# Antibody Fv substitutions against an inhibitor I9 domain-containing protein

The target is an inhibitor I9 domain-containing protein from Marasmiineae.

Target sequence: MASKYIVMFKDNVSEDQIKEYAAQVNSGGGEVTQIYGLIPGFAAKITDDQLQQFQSLQGDIVASIEPDQIVTTQ

Starting Fv, numbered sequentially along each chain: VH: QVQLVQSGAEVKKPGASVKVSCKASGYTFTDYSMNWVRQAPRQGLEWMGMINPYSGYTRYAQKFKDRVTMTRDTSTSTVYMELSSLRSEDTAVYYCARNSDDSGALAFAYWGQGTLVTVSS VL: DIVMTQTPLSLSVTPGQPASISCRSSESVFLINGRILLYWYLHKPGQPPQLLIYLASNRASGVPDRFSGSGSGTDFTLKISRVEAEDVGVYYCMQRDDDQVTFGGGTKVEIK

Modelled complex:
């Protein structure tokens, strides 16, 4: 099952690396919906396994992983 | 503690190029993107582009993309902005500006002192 | 391209009185997970620009609480509850999206 997330990378991560992770998402059962140009990150539907992968990279190359457009309160 | 020190004022003729430097200190140079912003006399601020000093990746404002080149030298912690085919309307103060410490804020939090470039015959 | 329009172009204020500056964008300002990529800067003569407000409403470190930002979508406001002599300068709004960064035309604030 894939859910929507925003994956933000650290400012020092290259565009080529970001594109590589986006390609892995697409090939692994997810769907990248937008790669940000000026901002190091992308929005994507990702599987639970892909989410765990990106979570393991927090503190390394991943700055944050957030549910996309989540309504947290009313 | 974060310091951005820019090169000195320049006087150039139309058609020439200028290369302004911005030397960073007080932080890990490759961790933060650097932006360039200018202000012509009696005009507002204008973003010219950015460089990621880790990868060398650049993105330029549409207005400048054919004339601007941004580079960096990681061994000296210095970013460069080169503007070619200068015209009188390029007379301006040029600033380098670093992104904020908090990656989620995406603000220009630290600024160089500015470099006056005068284009005159 | 998104256009940022500031009003008024200039503002002459009696010290101690409030001031309000408007910034309007031609398109909704870019959001990342609810965060509004809209910023305010103060440019004083002889100094580089200074960050005042980030993400529409957050004061930058060291900025007095008499400054506040608000708004969403296309309509944003910077308020100074009591203008002081040190607040003189040109105020700029700025937006950024996934491609470009755009400043407003500026609002000059003077003491009368």
């Amino acid at each position: 099952m894939a859910s929507k997330y925003i994956v933000m990378f650290k400012d020092n991560v290259s565009e080529d690396q970001i594109k590589e992770y986006a390609a892995q998402v697409n090939s692994g059962g997810g769907e990248v919906t937008q790669i940000y140009g000026l901002i190091p990150g992308f929005a994507a539907k990702i599987t639970d396994d892909q989410l765990q992968q990106f979570q393991s990279l927090q503190g390394d190359i991943v700055a944050s992983i957030e549910p996309d457009q989540i309504v947290t309160t009313q | 503690q974060v310091q951005l020190v820019q090169s000195g004022a320049e006087v150039k003729k139309p058609g020439a190029s200028v290369k302004v430097s911005c030397k960073a200190s007080g932080y890990t140079f490759t961790d933060y993107s650097m932006n360039w912003v200018r202000q012509a006399p009696r005009q507002g601020l204008e973003w010219m582009g950015m460089i990621n000093p880790y990868s060398g990746y650049t993105r330029y404002a549409q207005k400048f993309k054919d004339r601007v080149t941004m580079t960096r030298d990681t061994s000296t912690s210095t970013v460069y902005m080169e503007l070619s085919s200068l015209r009188s309307e390029d007379t301006a103060v040029y600033y380098c500006a670093r992104n904020s410490d908090d990656s989620g804020a995406l603000a220009f939090a630290y600024w160089g002192q500015g470099t006056l470039v005068t284009v005159s015959s | 391209d998104i256009v940022m329009t500031q009003t008024p172009l200039s503002l002459s204020v009696t010290p101690g009185q409030p001031a309000s500056i408007s910034c309007r964008s031609s398109e909704s300002v870019f959001l990342i997970n609810g965060r509004i990529l809209l910023y305010w800067y103060l440019h004083k003569p002889g100094q580089p620009p200074q960050l005042l407000i980030y993400l529409a409403s957050n004061r930058a470190s060291g900025v007095p609480d008499r400054f506040s930002g608000s708004g969403s979508g296309t309509d944003f406001t910077l308020k100074i509850s009591r203008v002081e002599a040190e607040d003189v300068g040109v105020y700029y709004c700025m937006q950024r999206d996934d491609d470009q960064v755009t400043f407003g035309g500026g609002t000059k604030v003077e003491i009368k």

All structures and binding outcomes here are computed predictions, with no affinity measurements behind them.

## Heavy-chain Y57D

Heavy-chain Y57D, in CDR-H2, is predicted to stabilize the complex greatly. The starting Fv cannot be placed reliably on the target, whereas this design docks with the new aspartate against target E15, hydrogen bonded to its backbone. Having two acids so close should be unfavorable, so the gain may owe more to removing the bulky ring than to adding a charge. This design becomes the reference, on which later designs are built and against which they are judged.

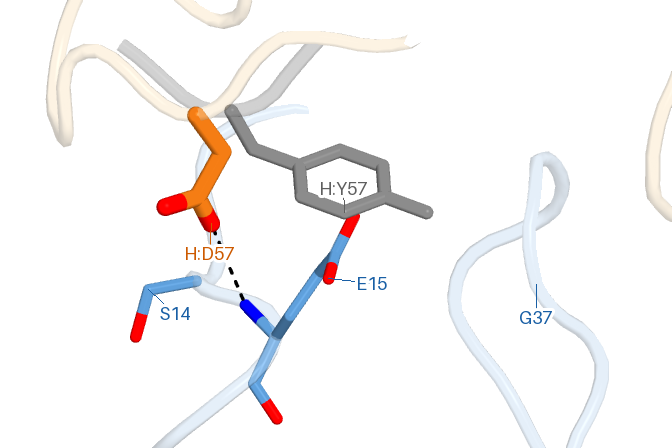
Heavy-chain Y57D near target S14, E15 and G37, with the old side chain gray, the new one orange and target residues blue. These views use one predicted model apiece and draw its polar contacts as dashes; the discussion ignores those that don't recur across predictions.

## Heavy-chain N99D and light-chain F30E

Heavy-chain N99D with light-chain F30E is predicted to destabilize the complex severely. In CDR-H3, an asparagine that hydrogen bonds to target D11 becomes a like charge pressed against it. In CDR-L1, the phenylalanine lying on target Y36 and I39 gives way to a glutamate with no lasting contact. Neighboring light-chain contacts also rearrange. Repulsion and lost hydrophobic packing are both plausible causes, and this pair does not separate them.

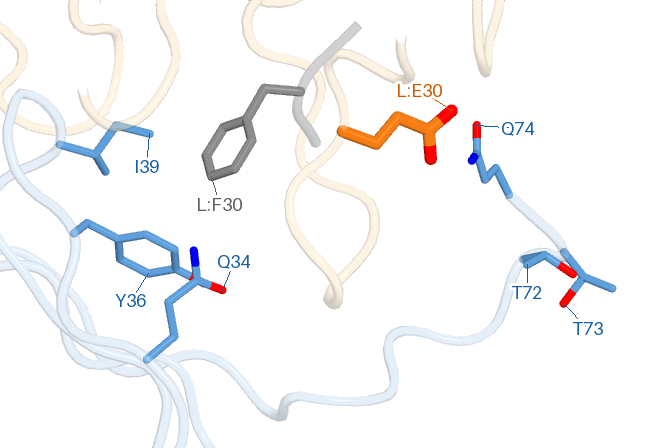
Light-chain F30E with target residues including Q34, Y36 and I39.

## Heavy-chain S33N

Heavy-chain S33N leaves predicted stability about the same. This CDR-H1 serine hydrogen bonds to target D11 through both backbone and side chain. Asparagine keeps the backbone bond and replaces the other with packing, while heavy-chain Y54 loses its packing against target N12. The hydroxyl therefore seems replaceable, though the reference keeps it.

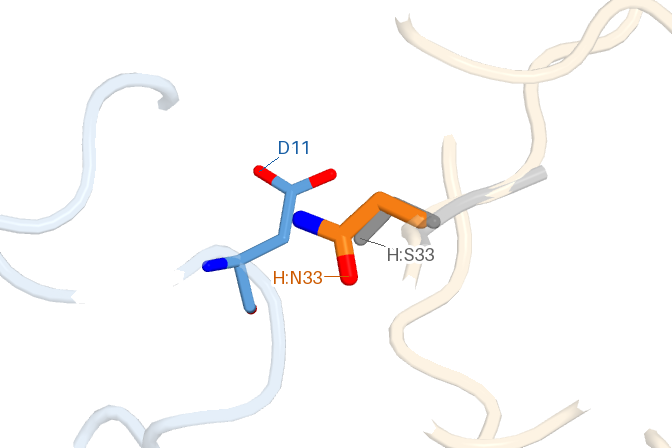
Heavy-chain S33N beside target D11.

## Heavy-chain D57Y and light-chain V29L

Combining heavy-chain D57Y with light-chain V29L is predicted to destabilize the complex sharply. The aspartate's hydrogen bond to the target E15 backbone goes, and no reliable binding mode remains. Light-chain V29, in CDR-L1, has no persistent target contact in the reference. The tyrosine is the likelier cause, since the starting Fv carries it and is also poorly placed.

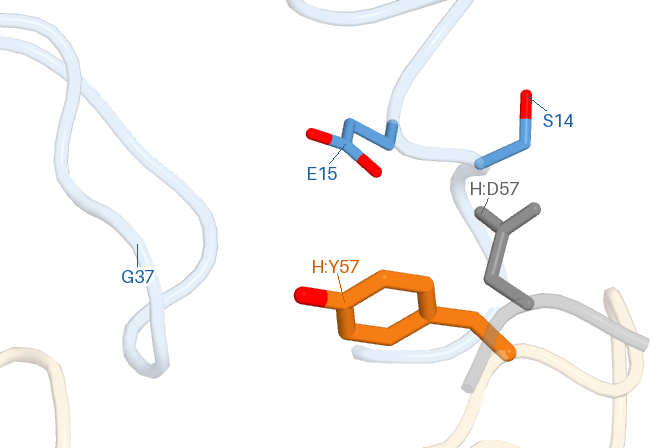
Heavy-chain D57Y near target S14, E15 and G37.

## Heavy-chain R59V and light-chain L31F

Heavy-chain R59V plus light-chain L31F has little predicted effect. The CDR-H2 arginine forms a salt bridge with target E15, bonds to the G37 backbone and rests against G37 and L38. Valine retains only the L38 contact. Light-chain position 31 hardly reaches the target with either side chain. A new bond from light-chain R96 to the target L38 backbone may offset the losses. Neither substitution is kept.

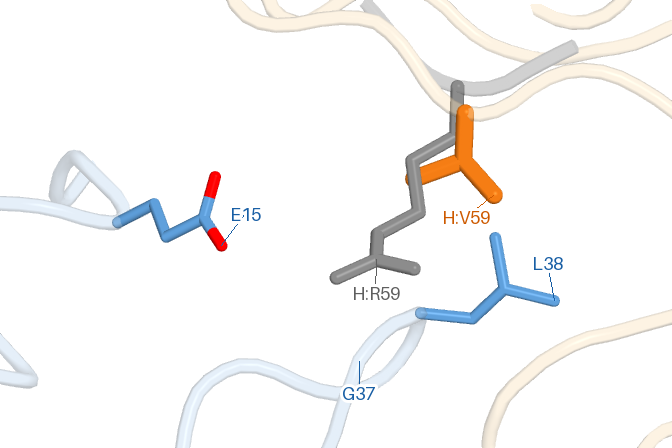
Heavy-chain R59V with target E15, G37 and L38.

## Heavy-chain S33D/D57S

A large destabilization is predicted for heavy-chain S33D/D57S. In the reference, these positions hydrogen bond to target D11 and the target E15 backbone, respectively. The new design has no dependable pose, so its contacts cannot be read. An acid facing target D11 is a plausible liability, but the serine at heavy-chain 57 may contribute too.

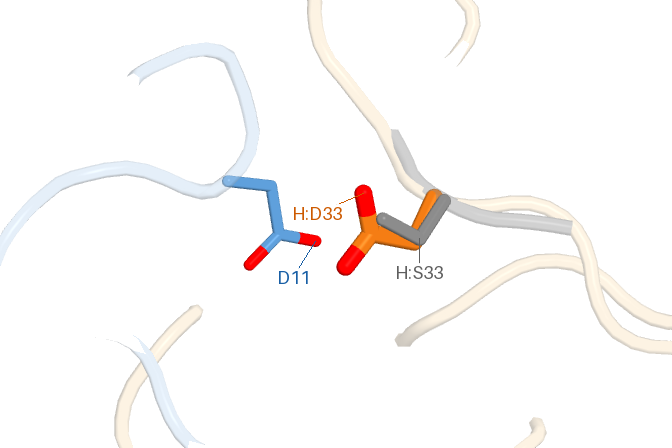
Heavy-chain S33D beside target D11.

## Heavy-chain Y54N/R59K

Heavy-chain Y54N/R59K, both in CDR-H2, is predicted to stabilize the complex. Where tyrosine only leans on target N12, asparagine also hydrogen bonds to its backbone. Lysine preserves the salt bridge with target E15 and the packing against G37 and L38, but gives up arginine's bond to the G37 backbone. A small amide may suit the exposed backbone of this target loop, although neither substitution is tested alone. Both enter the reference.

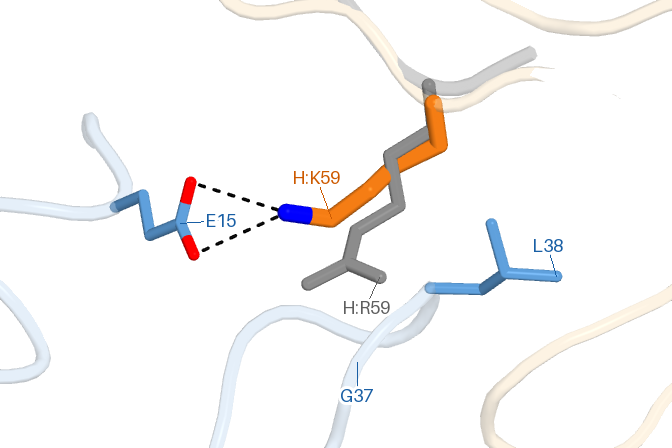
Heavy-chain R59K with target E15, G37 and L38.

## Heavy-chain T30Q

With heavy-chain T30Q, predicted stability hardly moves. Threonine and glutamine alike only graze target N12 from CDR-H1, so the longer side chain appears to find no useful partner. Elsewhere, heavy-chain K59 slips off target G37. The reference is unchanged.

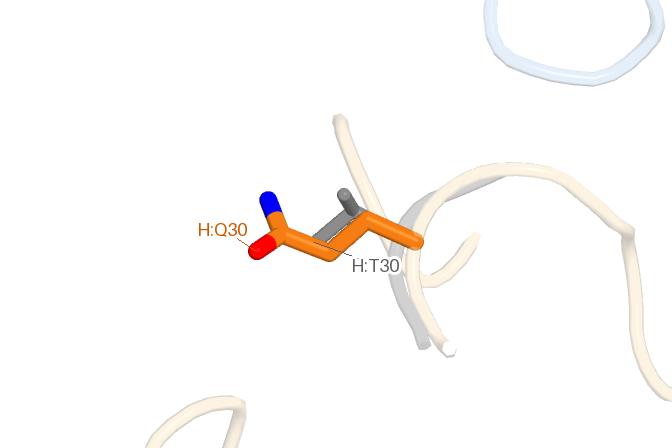
Heavy-chain T30Q, with no target residue close enough to be drawn.

## Light-chain F30L

Light-chain F30L is predicted to be roughly neutral. The phenylalanine ring covers target Y36 and I39, while leucine merely brushes I39. Full aromatic packing here seems dispensable, at least when the replacement is still hydrophobic. Phenylalanine stays in the reference.

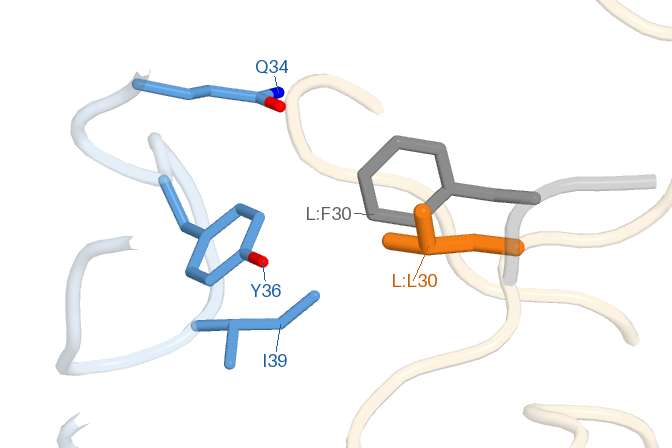
Light-chain F30L near target Q34, Y36 and I39.

## Heavy-chain N99H and light-chain I32W

Heavy-chain N99H with light-chain I32W is predicted neither to stabilize nor to destabilize the complex appreciably. Histidine maintains the hydrogen bond to target D11 and adds packing. In CDR-L1, tryptophan covers target I6, Y36 and I39 as isoleucine does, and also reaches M8. Losses elsewhere may cancel these gains: heavy-chain M50 leaves target L38, and light-chain F30 leaves target Y36. The pair is not carried forward.

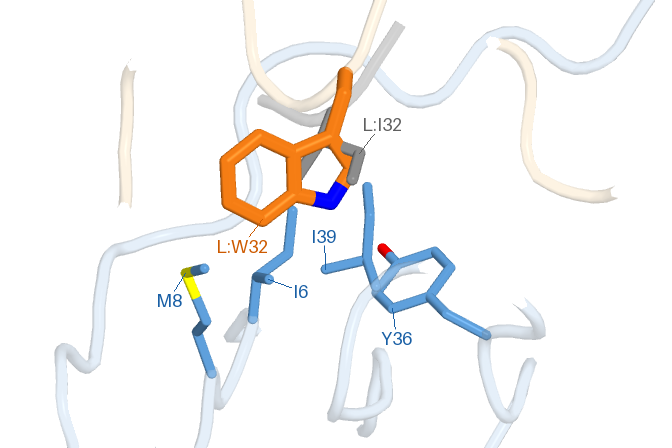
Light-chain I32W with target I6, M8, Y36 and I39.

## Light-chain R35K/Q100Y

Light-chain R35K/Q100Y makes little difference to predicted stability. The CDR-L1 arginine forms a salt bridge with target E66, which the shorter lysine scarcely reaches. In CDR-L3, tyrosine stays as marginal to target L38 as glutamine. The salt bridge may be worth little, as is common where water competes for the charges. The reference stands.

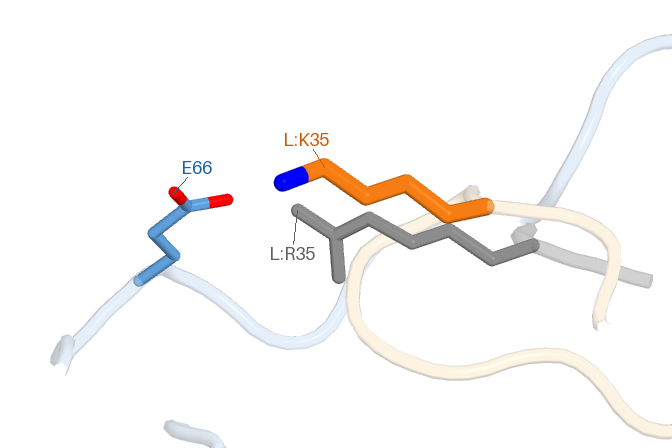
Light-chain R35K beside target E66.

## Heavy-chain Y32R

No clear change in stability is predicted for heavy-chain Y32R. The CDR-H1 tyrosine only skims target D11. Arginine packs against it but forms no salt bridge, and neighboring heavy-chain D31 loses its hydrogen bond to target N12. A nearby opposite charge seems insufficient on its own, and tyrosine is retained.

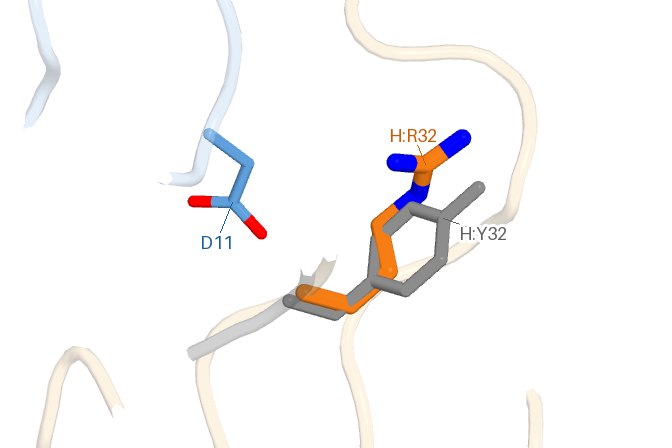
Heavy-chain Y32R beside target D11.

## Heavy-chain S33K and light-chain I32M

Heavy-chain S33K and light-chain I32M together leave the modelled complex about as stable as the reference. Lysine keeps the backbone bond to target D11 and trades serine's side-chain bond for packing. Methionine stays on target Y36 and I39 while exchanging I6 for M8, suggesting that this patch accepts several hydrophobic shapes. Among other shifts, heavy-chain K59 loses its salt bridge with target E15. Neither substitution is adopted.

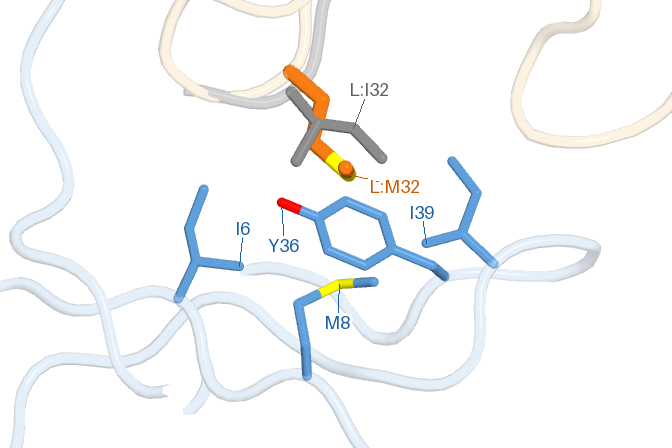
Light-chain I32M with target I6, M8, Y36 and I39.

## Heavy-chain S103G

Heavy-chain S103G is essentially neutral in the prediction. The CDR-H3 serine makes only glancing contact with target K10, D11 and A63, and glycine is similarly peripheral to target M8. The side chain apparently contributes little in this setting, and the reference remains as it is.

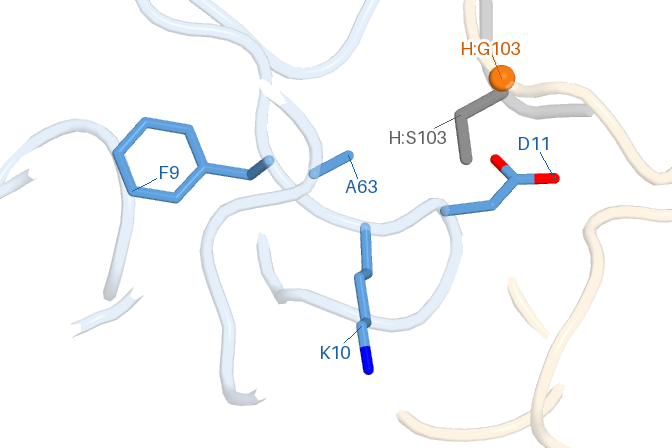
Heavy-chain S103G near target F9, K10, D11 and A63.

## Light-chain L37Y/Q100S

Light-chain L37Y/Q100S is predicted to stabilize the complex. In CDR-L1, tyrosine packs against target I39, which leucine hardly reaches, while position 100 remains at the fringe of target L38. Heavy-chain contacts shift too: T30 gains a backbone bond to target N12, and S103 bonds to the target D11 backbone. Losses include the bond from light-chain D98 to target Q34. Better filling around target I39 is a reasonable explanation, but the gain belongs to the pair, and both join the reference.

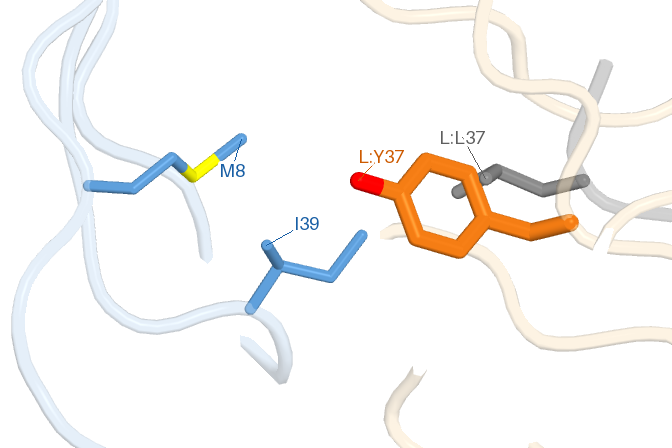
Light-chain L37Y with target M8 and I39.

## Heavy-chain D57G and light-chain D98S

Predicted stability holds roughly steady with heavy-chain D57G and light-chain D98S. Glycine loses the bond to the target E15 backbone but also removes the like charge beside it. In CDR-L3, serine gives up contacts with target Y36 and G37 while keeping the backbone-to-backbone bond with L38. This fits the idea that avoiding tyrosine's bulk at heavy-chain 57 matters more than having aspartate. The reference keeps both aspartates.

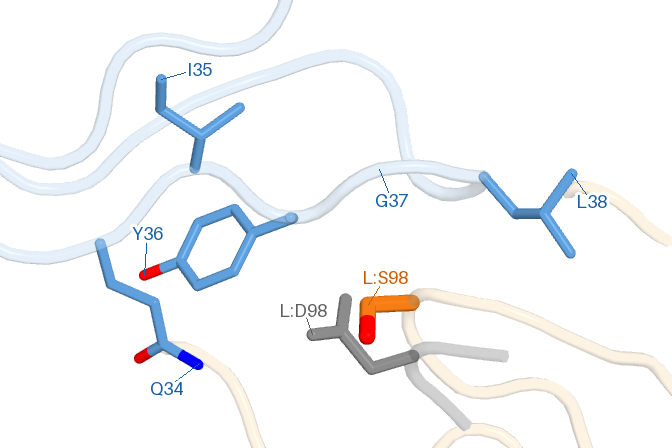
Light-chain D98S near target Q34, I35, Y36, G37 and L38.

## Heavy-chain S33D

On its own, heavy-chain S33D is predicted to destabilize the complex. Serine's hydrogen bonds to target D11 give way to close contact between like charges. The bonds from heavy-chain T30 and S103 to the same target loop also disappear. Because similarly sized asparagine and larger lysine are tolerated in earlier designs, charge is a likelier cause than size.

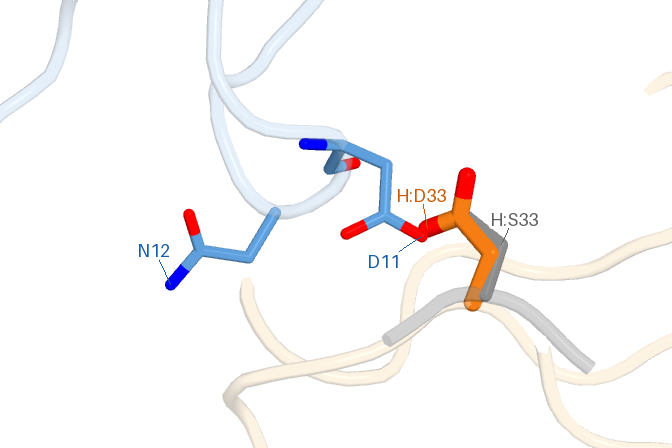
Heavy-chain S33D with target D11 and N12.

## Heavy-chain D31I/N99G

Heavy-chain D31I/N99G is predicted to destabilize the complex greatly. In CDR-H1, isoleucine gains a backbone-to-backbone bond with target N12, which aspartate only grazes. Glycine, however, loses asparagine's hydrogen bond and packing with target D11. Heavy-chain S103 also loses its bond to that residue, and heavy-chain N54 its packing against target N12. A loosened hold on this loop probably explains the result, though the isoleucine cannot be excluded as a cause.

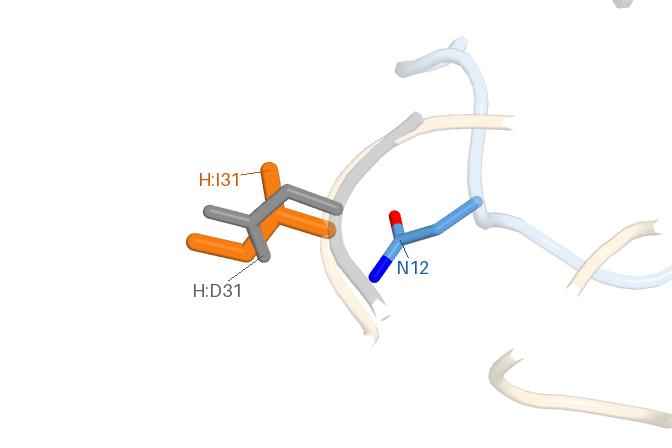
Heavy-chain D31I beside target N12.

## Heavy-chain Y54N/Y57D/R59K and light-chain L37Y/Q100S

The best design overall carries these substitutions, which together are predicted to stabilize the complex greatly relative to the start and give a confidently modelled interface.

Final Fv: VH: QVQLVQSGAEVKKPGASVKVSCKASGYTFTDYSMNWVRQAPRQGLEWMGMINPNSGDTKYAQKFKDRVTMTRDTSTSTVYMELSSLRSEDTAVYYCARNSDDSGALAFAYWGQGTLVTVSS VL: DIVMTQTPLSLSVTPGQPASISCRSSESVFLINGRIYLYWYLHKPGQPPQLLIYLASNRASGVPDRFSGSGSGTDFTLKISRVEAEDVGVYYCMQRDDDSVTFGGGTKVEIK

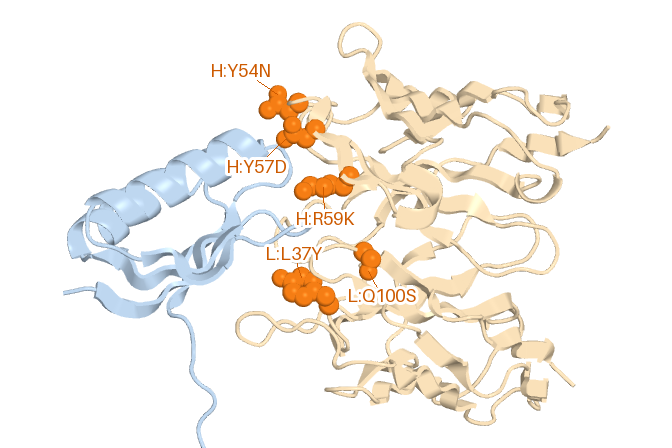
The whole final complex, with the target pale blue, the binder pale orange and side chains that differ from the start as orange spheres.

## What the target wants from a binder

The predictions favor a heavy chain that holds the target loop around D11 and N12 through hydrogen bonds. Heavy-chain S33 and N99 face D11, while heavy-chain N52 and N54 bond to the adjoining backbone. Heavy-chain 33 accepts serine, asparagine or lysine, and 99 appears to need a donor such as asparagine or histidine. Near target E15, aspartate or glycine suits heavy-chain 57, and the salt bridge from heavy-chain 59 appears optional.

For the light chain, the predictions favor hydrophobic or aromatic side chains at 30, 32 and 37, covering target I6, M8, Y36 and I39, with some freedom of shape. Heavy-chain W47 and L106 extend this cover over target L38, I39 and P40. At its edges, light-chain N33 bonds to target E66 and nearby backbone, and light-chain 98 pairs its backbone with that of target L38.

The clearest things to avoid are tyrosine at heavy-chain 57 and an acid at heavy-chain 33. Aspartate or glycine at heavy-chain 99 and glutamate at light-chain 30 also look unfavorable, although those predictions come only from paired substitutions.